Scientist: The target is the ParE toxin of the parDE type II toxin-antitoxin system from Sporomusa.

Target sequence: MGMSKKYRIEIAPSAAKDLKEIIRFIARDNATAAQTLAKSIRDKINTVLTANPFLCTILLDYPALATAGYRRLAVHKHYSVLYVIVNSSVKIMHIWDNRRNWDLIE

Starting minibinder: GLTRDEARRLLRQFNRRYNRKIERKATKGQDKLQSIADDLAEARRAGDRAKARRKRRKFDRVARRGGAEIERLLAEYRRERRKLVRELRRRAR

Colleague: All the structures and binding outcomes we discuss are computed, and none is a measurement.

Scientist: What does Arg56Lys do? The binder's Arg56 rests against the target's Met3.

Colleague: It is expected to make little difference, so the starting design remains our template. Lysine only grazes the target's Ser4, which suggests the Met3 contact is dispensable.

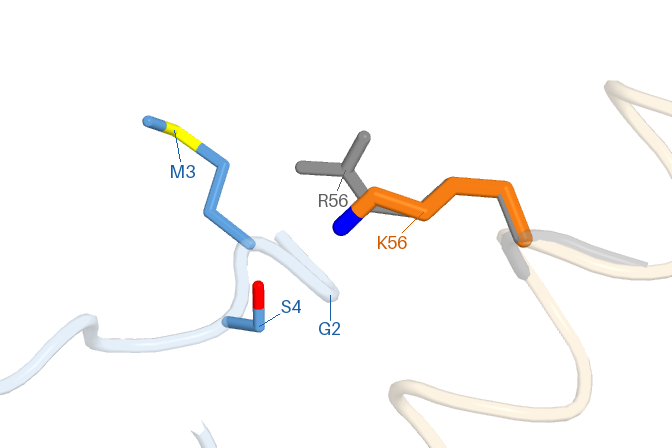
Arg56Lys beside target Gly2, Met3 and Ser4, with the old side chain gray, the new one orange and target residues blue. The close-ups each come from a single predicted structure, whose polar contacts are dashed; the text counts only contacts that most of the models share.

Scientist: And Ile22Val, where the binder's first helix meets the target's Thr57?

Colleague: No real change is expected, and the template stays. Valine still reaches Thr57, so the smaller branched side chain seems sufficient.

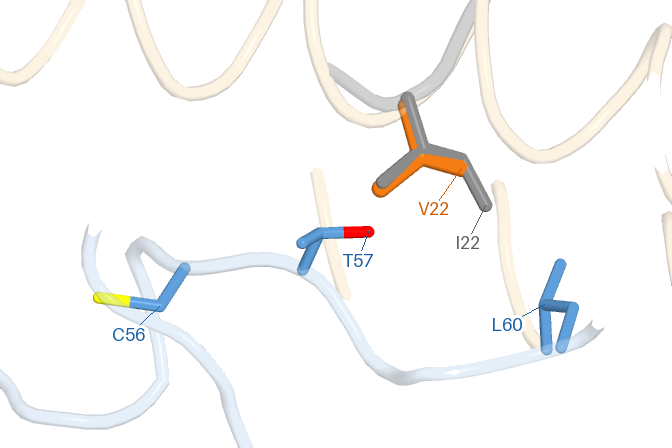
Ile22Val with target Cys56, Thr57 and Leu60.

Scientist: Next door, the binder's Glu23 lies against the target's Thr57 and forms a salt bridge with its Arg72. What about Glu23Ala?

Colleague: That is expected to hurt, so we keep glutamate. Alanine hardly reaches Thr57 and cannot pair with Arg72. Losing both packing and charge attraction probably explains it.

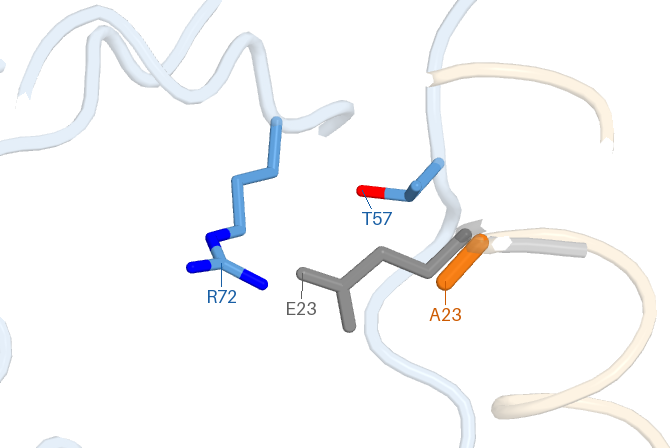
Glu23Ala with target Thr57 and Arg72.

Scientist: Take Glu23Ser/Asp60Glu/Ala63Glu. In the binder's second helix, Asp60 brushes the target's Ser4, and Ala63 has a backbone hydrogen bond with the target's Asn52.

Colleague: This mutant is also expected to hurt and is dropped. Ser23 loses the salt bridge and most of the Thr57 contact, while Glu60 grazes the target's Met3. Glu63 keeps the backbone bond and adds packing and hydrogen bonding with Asn52. The missing salt bridge is a plausible cause, but the substitutions cannot be separated.

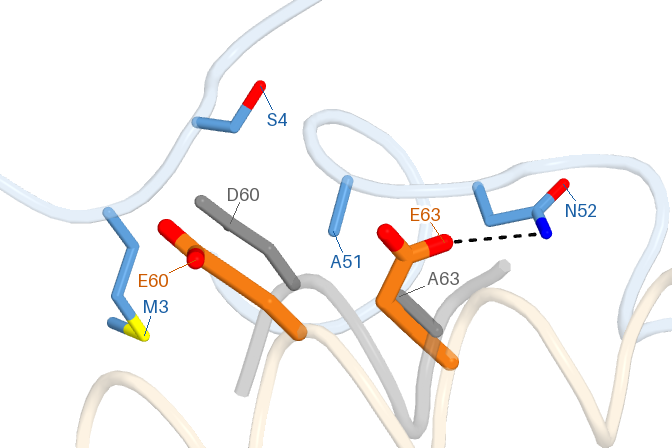
Ala63Glu and Asp60Glu with target Met3, Ser4, Ala51 and Asn52.

Scientist: How about Glu23Gln/Gly29Ala/Asp60Glu? The binder's Gly29 only skims the target's Leu55.

Colleague: Again it is expected to hurt, and the template stands. Ala29 and Glu60 touch the target as lightly as their predecessors. Gln23 merely brushes the target's Thr57, Arg72 and Ala74, and the binder's Ala26 and Gln30 lose their packing with target Cys56 and Leu73. Glutamine has glutamate's length without its charge, so the charge may be what counts, though the other substitutions could contribute.

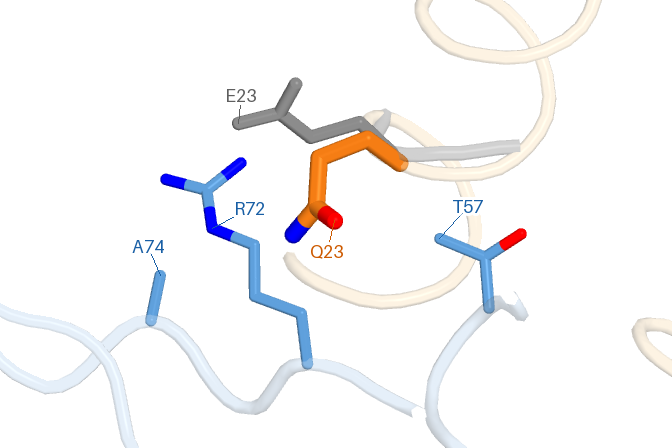
Glu23Gln with target Thr57, Arg72 and Ala74.

Scientist: What happens with Asn19Tyr? The binder's Asn19 touches the target's Leu60 and hydrogen-bonds to its Asp61.

Colleague: Tyrosine is expected to help, and this mutant becomes the template. The hydrogen bond goes, but the ring lies along the target loop, against Thr57, Leu59, Leu60 and Asp61. A broad aromatic face probably covers this partly hydrophobic surface better than a small amide. Elsewhere, the binder's Ile70 picks up target Thr57 and its Leu74 picks up Leu60, while its Ala26, Gln30 and Leu33 lose some packing.

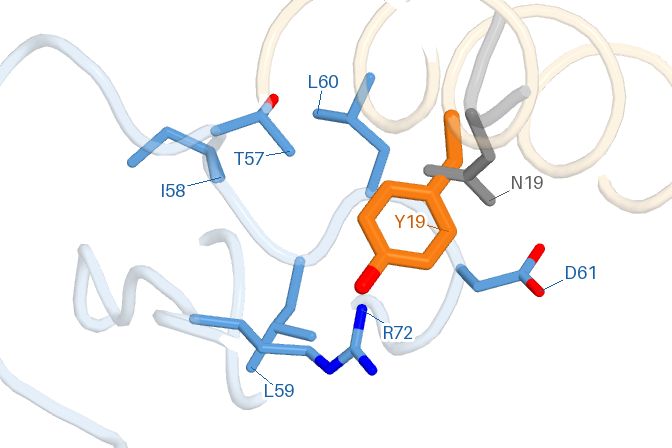
Asn19Tyr with target Thr57, Ile58, Leu59, Leu60, Asp61 and Arg72.

Scientist: Now Gln30Val/Ala41Lys/Glu69Arg. The binder's Gln30 hydrogen-bonds to the backbone of target Leu55, while Ala41 and Glu69 have no lasting contact with the target.

Colleague: Together they are expected to help, so all three enter the template. Val30 gives up the hydrogen bond and nestles against the target's Val48 and Leu73, nonpolar partners that should suit it. Lys41 and Arg69 make no stable contact. Valine is the tempting explanation, but the other two make the binder more positive, and we cannot assign the credit.

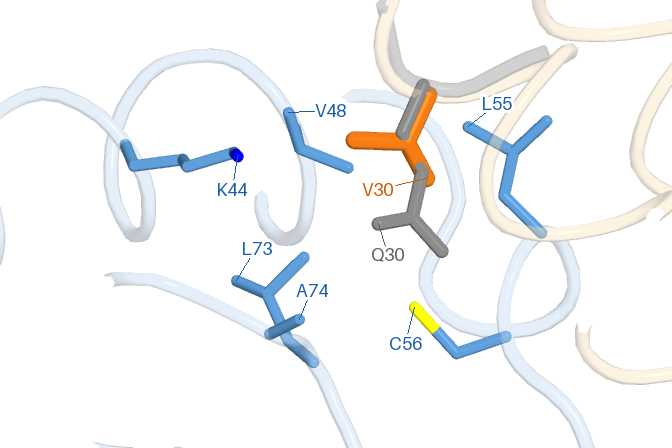
Gln30Val with target Lys44, Val48, Leu55, Cys56, Leu73 and Ala74.

Scientist: Consider Phe59Ile/Glu71Asp/Leu74Phe, all in the binder's second helix. Phe59 sits against target Met3, Thr47 and Ala51. Glu71 lies on target Phe54 and forms a salt bridge with Arg71, and Leu74 meets target Ile58 and Leu60.

Colleague: This is expected to hurt badly, and we keep the template. The mutant has no reliably predicted binding position, so its contacts cannot be read. Isoleucine may cover too little, aspartate may fall short of Arg71, or phenylalanine may crowd its site, but these are guesses.

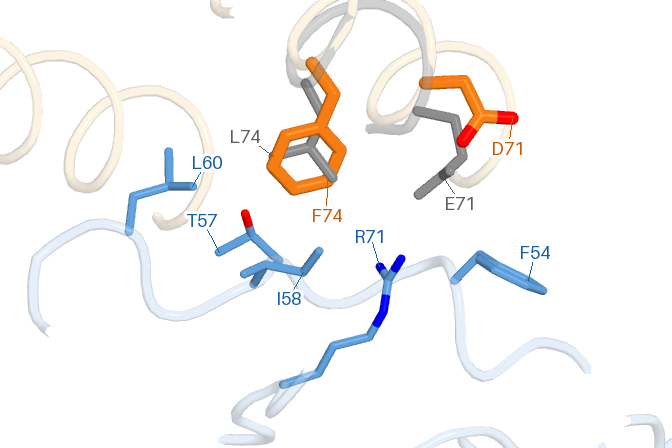
Leu74Phe and Glu71Asp, laid onto the earlier design's pose, with target Phe54, Thr57, Ile58, Leu60 and Arg71.

Scientist: And Arg56Lys/Arg81Leu/Arg86Ala? In this template, Arg56 just grazes the target's Met3, and the other two arginines have no steady partner on the target.

Colleague: The expected effect is neutral, and none is carried forward. Lys56 settles against Met3, while Leu81 and Ala86 stay out of the interface. These positive charges seem unimportant to predicted binding.

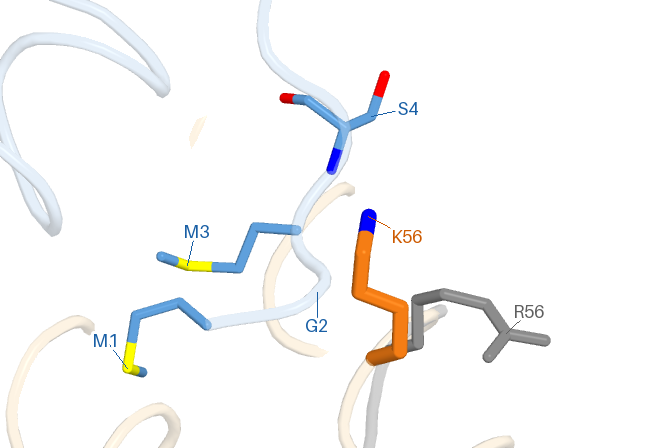
Arg56Lys with target Met1, Gly2, Met3 and Ser4.

Scientist: What about Leu74Arg alone, at the binder position touching target Ile58 and Leu60?

Colleague: We would expect it to hurt, so leucine stays. Arginine keeps Ile58 but loses Leu60, and it brings a positive charge close to the target's Arg71. Poorer hydrophobic packing and repulsion are the likely costs.

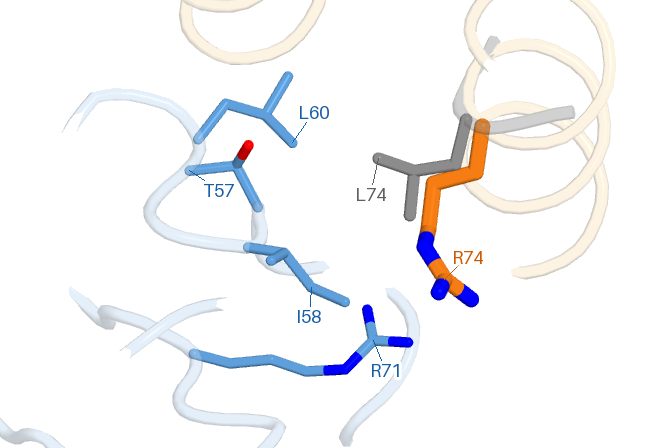
Leu74Arg with target Thr57, Ile58, Leu60 and Arg71.

Scientist: Then Ala63Asn, where the binder's backbone bonds to target Asn52?

Colleague: Asparagine is expected to hurt and is not kept. It preserves the backbone bond and adds hydrogen bonding and packing with Asn52. The binder's Asp31 even gains a salt bridge with target Lys44, and its Gln34 meets Thr47. The contacts don't explain this outcome.

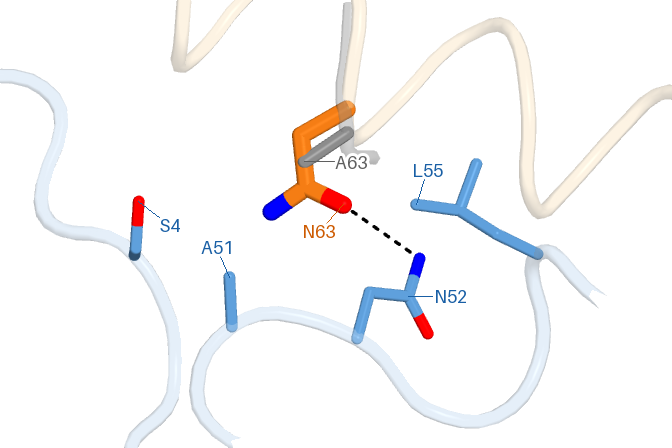
Ala63Asn with target Ser4, Ala51, Asn52 and Leu55.

Scientist: How does Leu40Asn/Arg64Trp/Ile70Val fare? The binder's Leu40 has no consistent target contact, Arg64 brushes target Asn52, and Ile70 rests on target Leu55 and Thr57.

Colleague: It is expected neither to help nor to hurt, leaving the template unchanged. Asn40 reaches the target's Met3, Trp64 still only brushes Asn52, and Val70 keeps both partners. As at position 22, valine seems able to stand in for isoleucine.

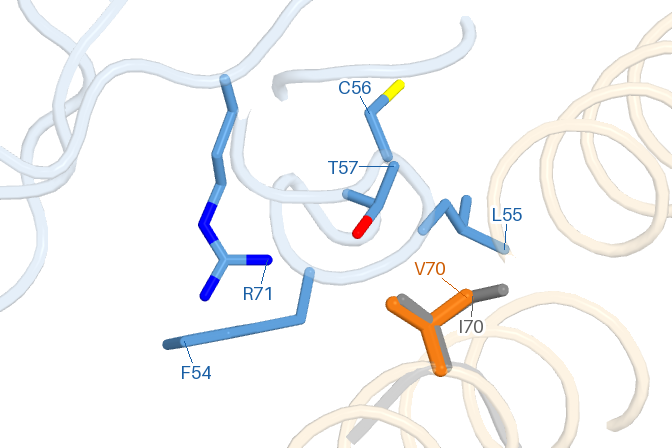
Ile70Val with target Phe54, Leu55, Cys56, Thr57 and Arg71.

Scientist: What of Tyr19Phe? The binder's tyrosine spans target Thr57, Leu59, Leu60 and Asp61.

Colleague: Predicted binding is about the same, and tyrosine stays. Phenylalanine covers the same residues, which suggests that the ring does the work and the hydroxyl adds little.

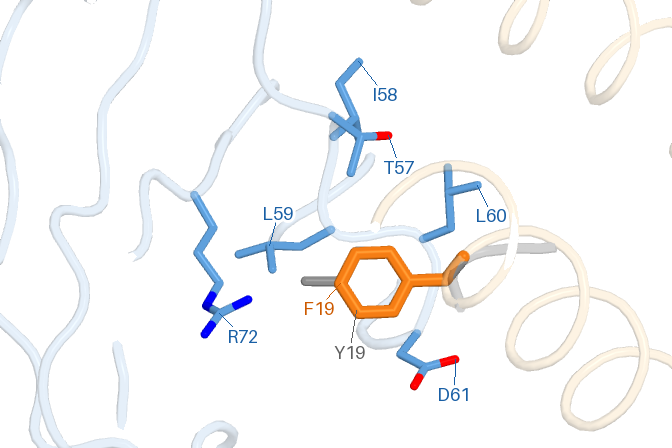
Tyr19Phe with target Thr57, Ile58, Leu59, Leu60, Asp61 and Arg72.

Scientist: And Val62Leu? The binder's Val62 makes only glancing contact with target Leu55.

Colleague: Little change is expected, so valine remains. Leucine hardly touches Leu55 either, and its extra bulk apparently finds nothing to fill.

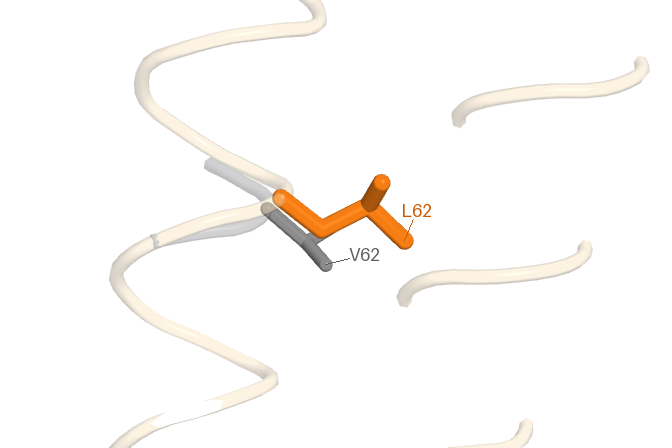
Val62Leu, with no target residue close enough to be drawn.

Scientist: Arg56Glu reverses the charge of the binder residue grazing target Met3. What follows?

Colleague: The expected outcome is much the same, and we keep arginine. Glutamate leans on the target's Gly2. Neither side chain forms a salt bridge with the target, which may be why the sign matters so little.

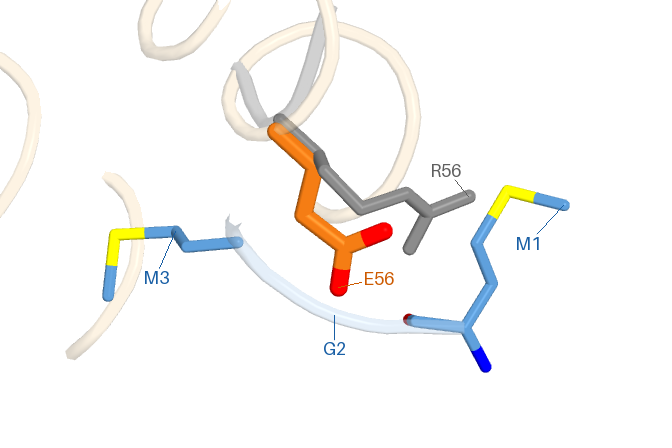
Arg56Glu with target Met1, Gly2 and Met3.

Scientist: And Arg56Leu, putting a nonpolar side chain at that same light contact?

Colleague: It too is expected to be neutral and is left out. Leucine lies against the target's Met1, Gly2 and Met3. Chain ends are often mobile, so packing there may be worth little.

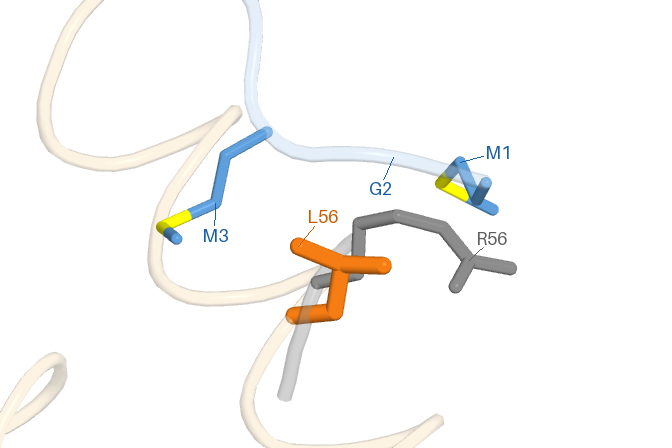
Arg56Leu with target Met1, Gly2 and Met3.

Scientist: What does Tyr77Glu do? The binder's Tyr77 rests on target Leu60.

Colleague: No appreciable change is expected, and the template holds. Glutamate still touches Leu60, perhaps through the nonpolar part of its side chain, so a ring seems optional here.

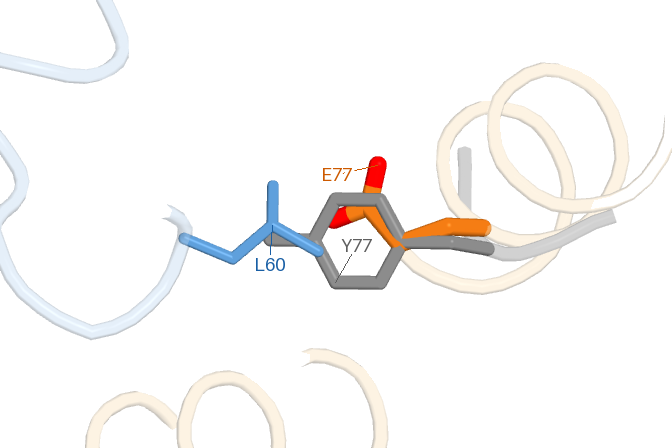
Tyr77Glu with target Leu60.

Scientist: Which design is best overall?

Colleague: The one carrying Asn19Tyr/Gln30Val/Ala41Lys/Glu69Arg. Its predicted binding is far better than the starting design's, and its interface is modelled with confidence.

Final sequence: GLTRDEARRLLRQFNRRYYRKIERKATKGVDKLQSIADDLKEARRAGDRAKARRKRRKFDRVARRGGARIERLLAEYRRERRKLVRELRRRAR

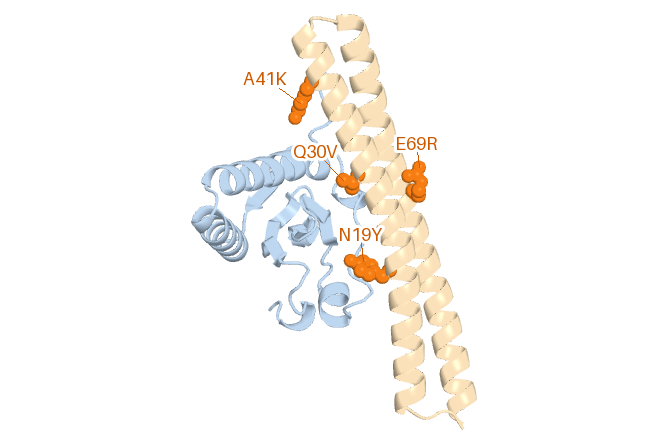
The whole final complex, with the target pale blue, the binder pale orange and side chains that differ from the start as orange spheres.

Scientist: So what does this target want from a binder?

Colleague: The predictions favor covering the target's stretch from Phe54 to Asp61 with largely nonpolar side chains. That means an aromatic ring at binder position 19, isoleucine or valine at 22 and 70, and leucine at 74. Valine at 30 suits the target's Val48 and Leu73, though its benefit appears only alongside Lys41 and Arg69.

They also favor Glu23 opposite the target's Arg72 and alanine at 63 beside its Asn52. The binder's Phe59, against target Thr47 and Ala51, and its Glu71, paired with target Arg71, are prudent to retain, although neither is changed alone. Binder position 56 accepts varied chemistry, and 62 and 77 tolerate the replacements tried.

The predictions argue against removing the acid at 23, placing arginine at 74, putting asparagine at 63, or combining Phe59Ile/Glu71Asp/Leu74Phe. Extra contacts alone, whether with Asn52 or the target's N-terminus, do not guarantee better predicted binding.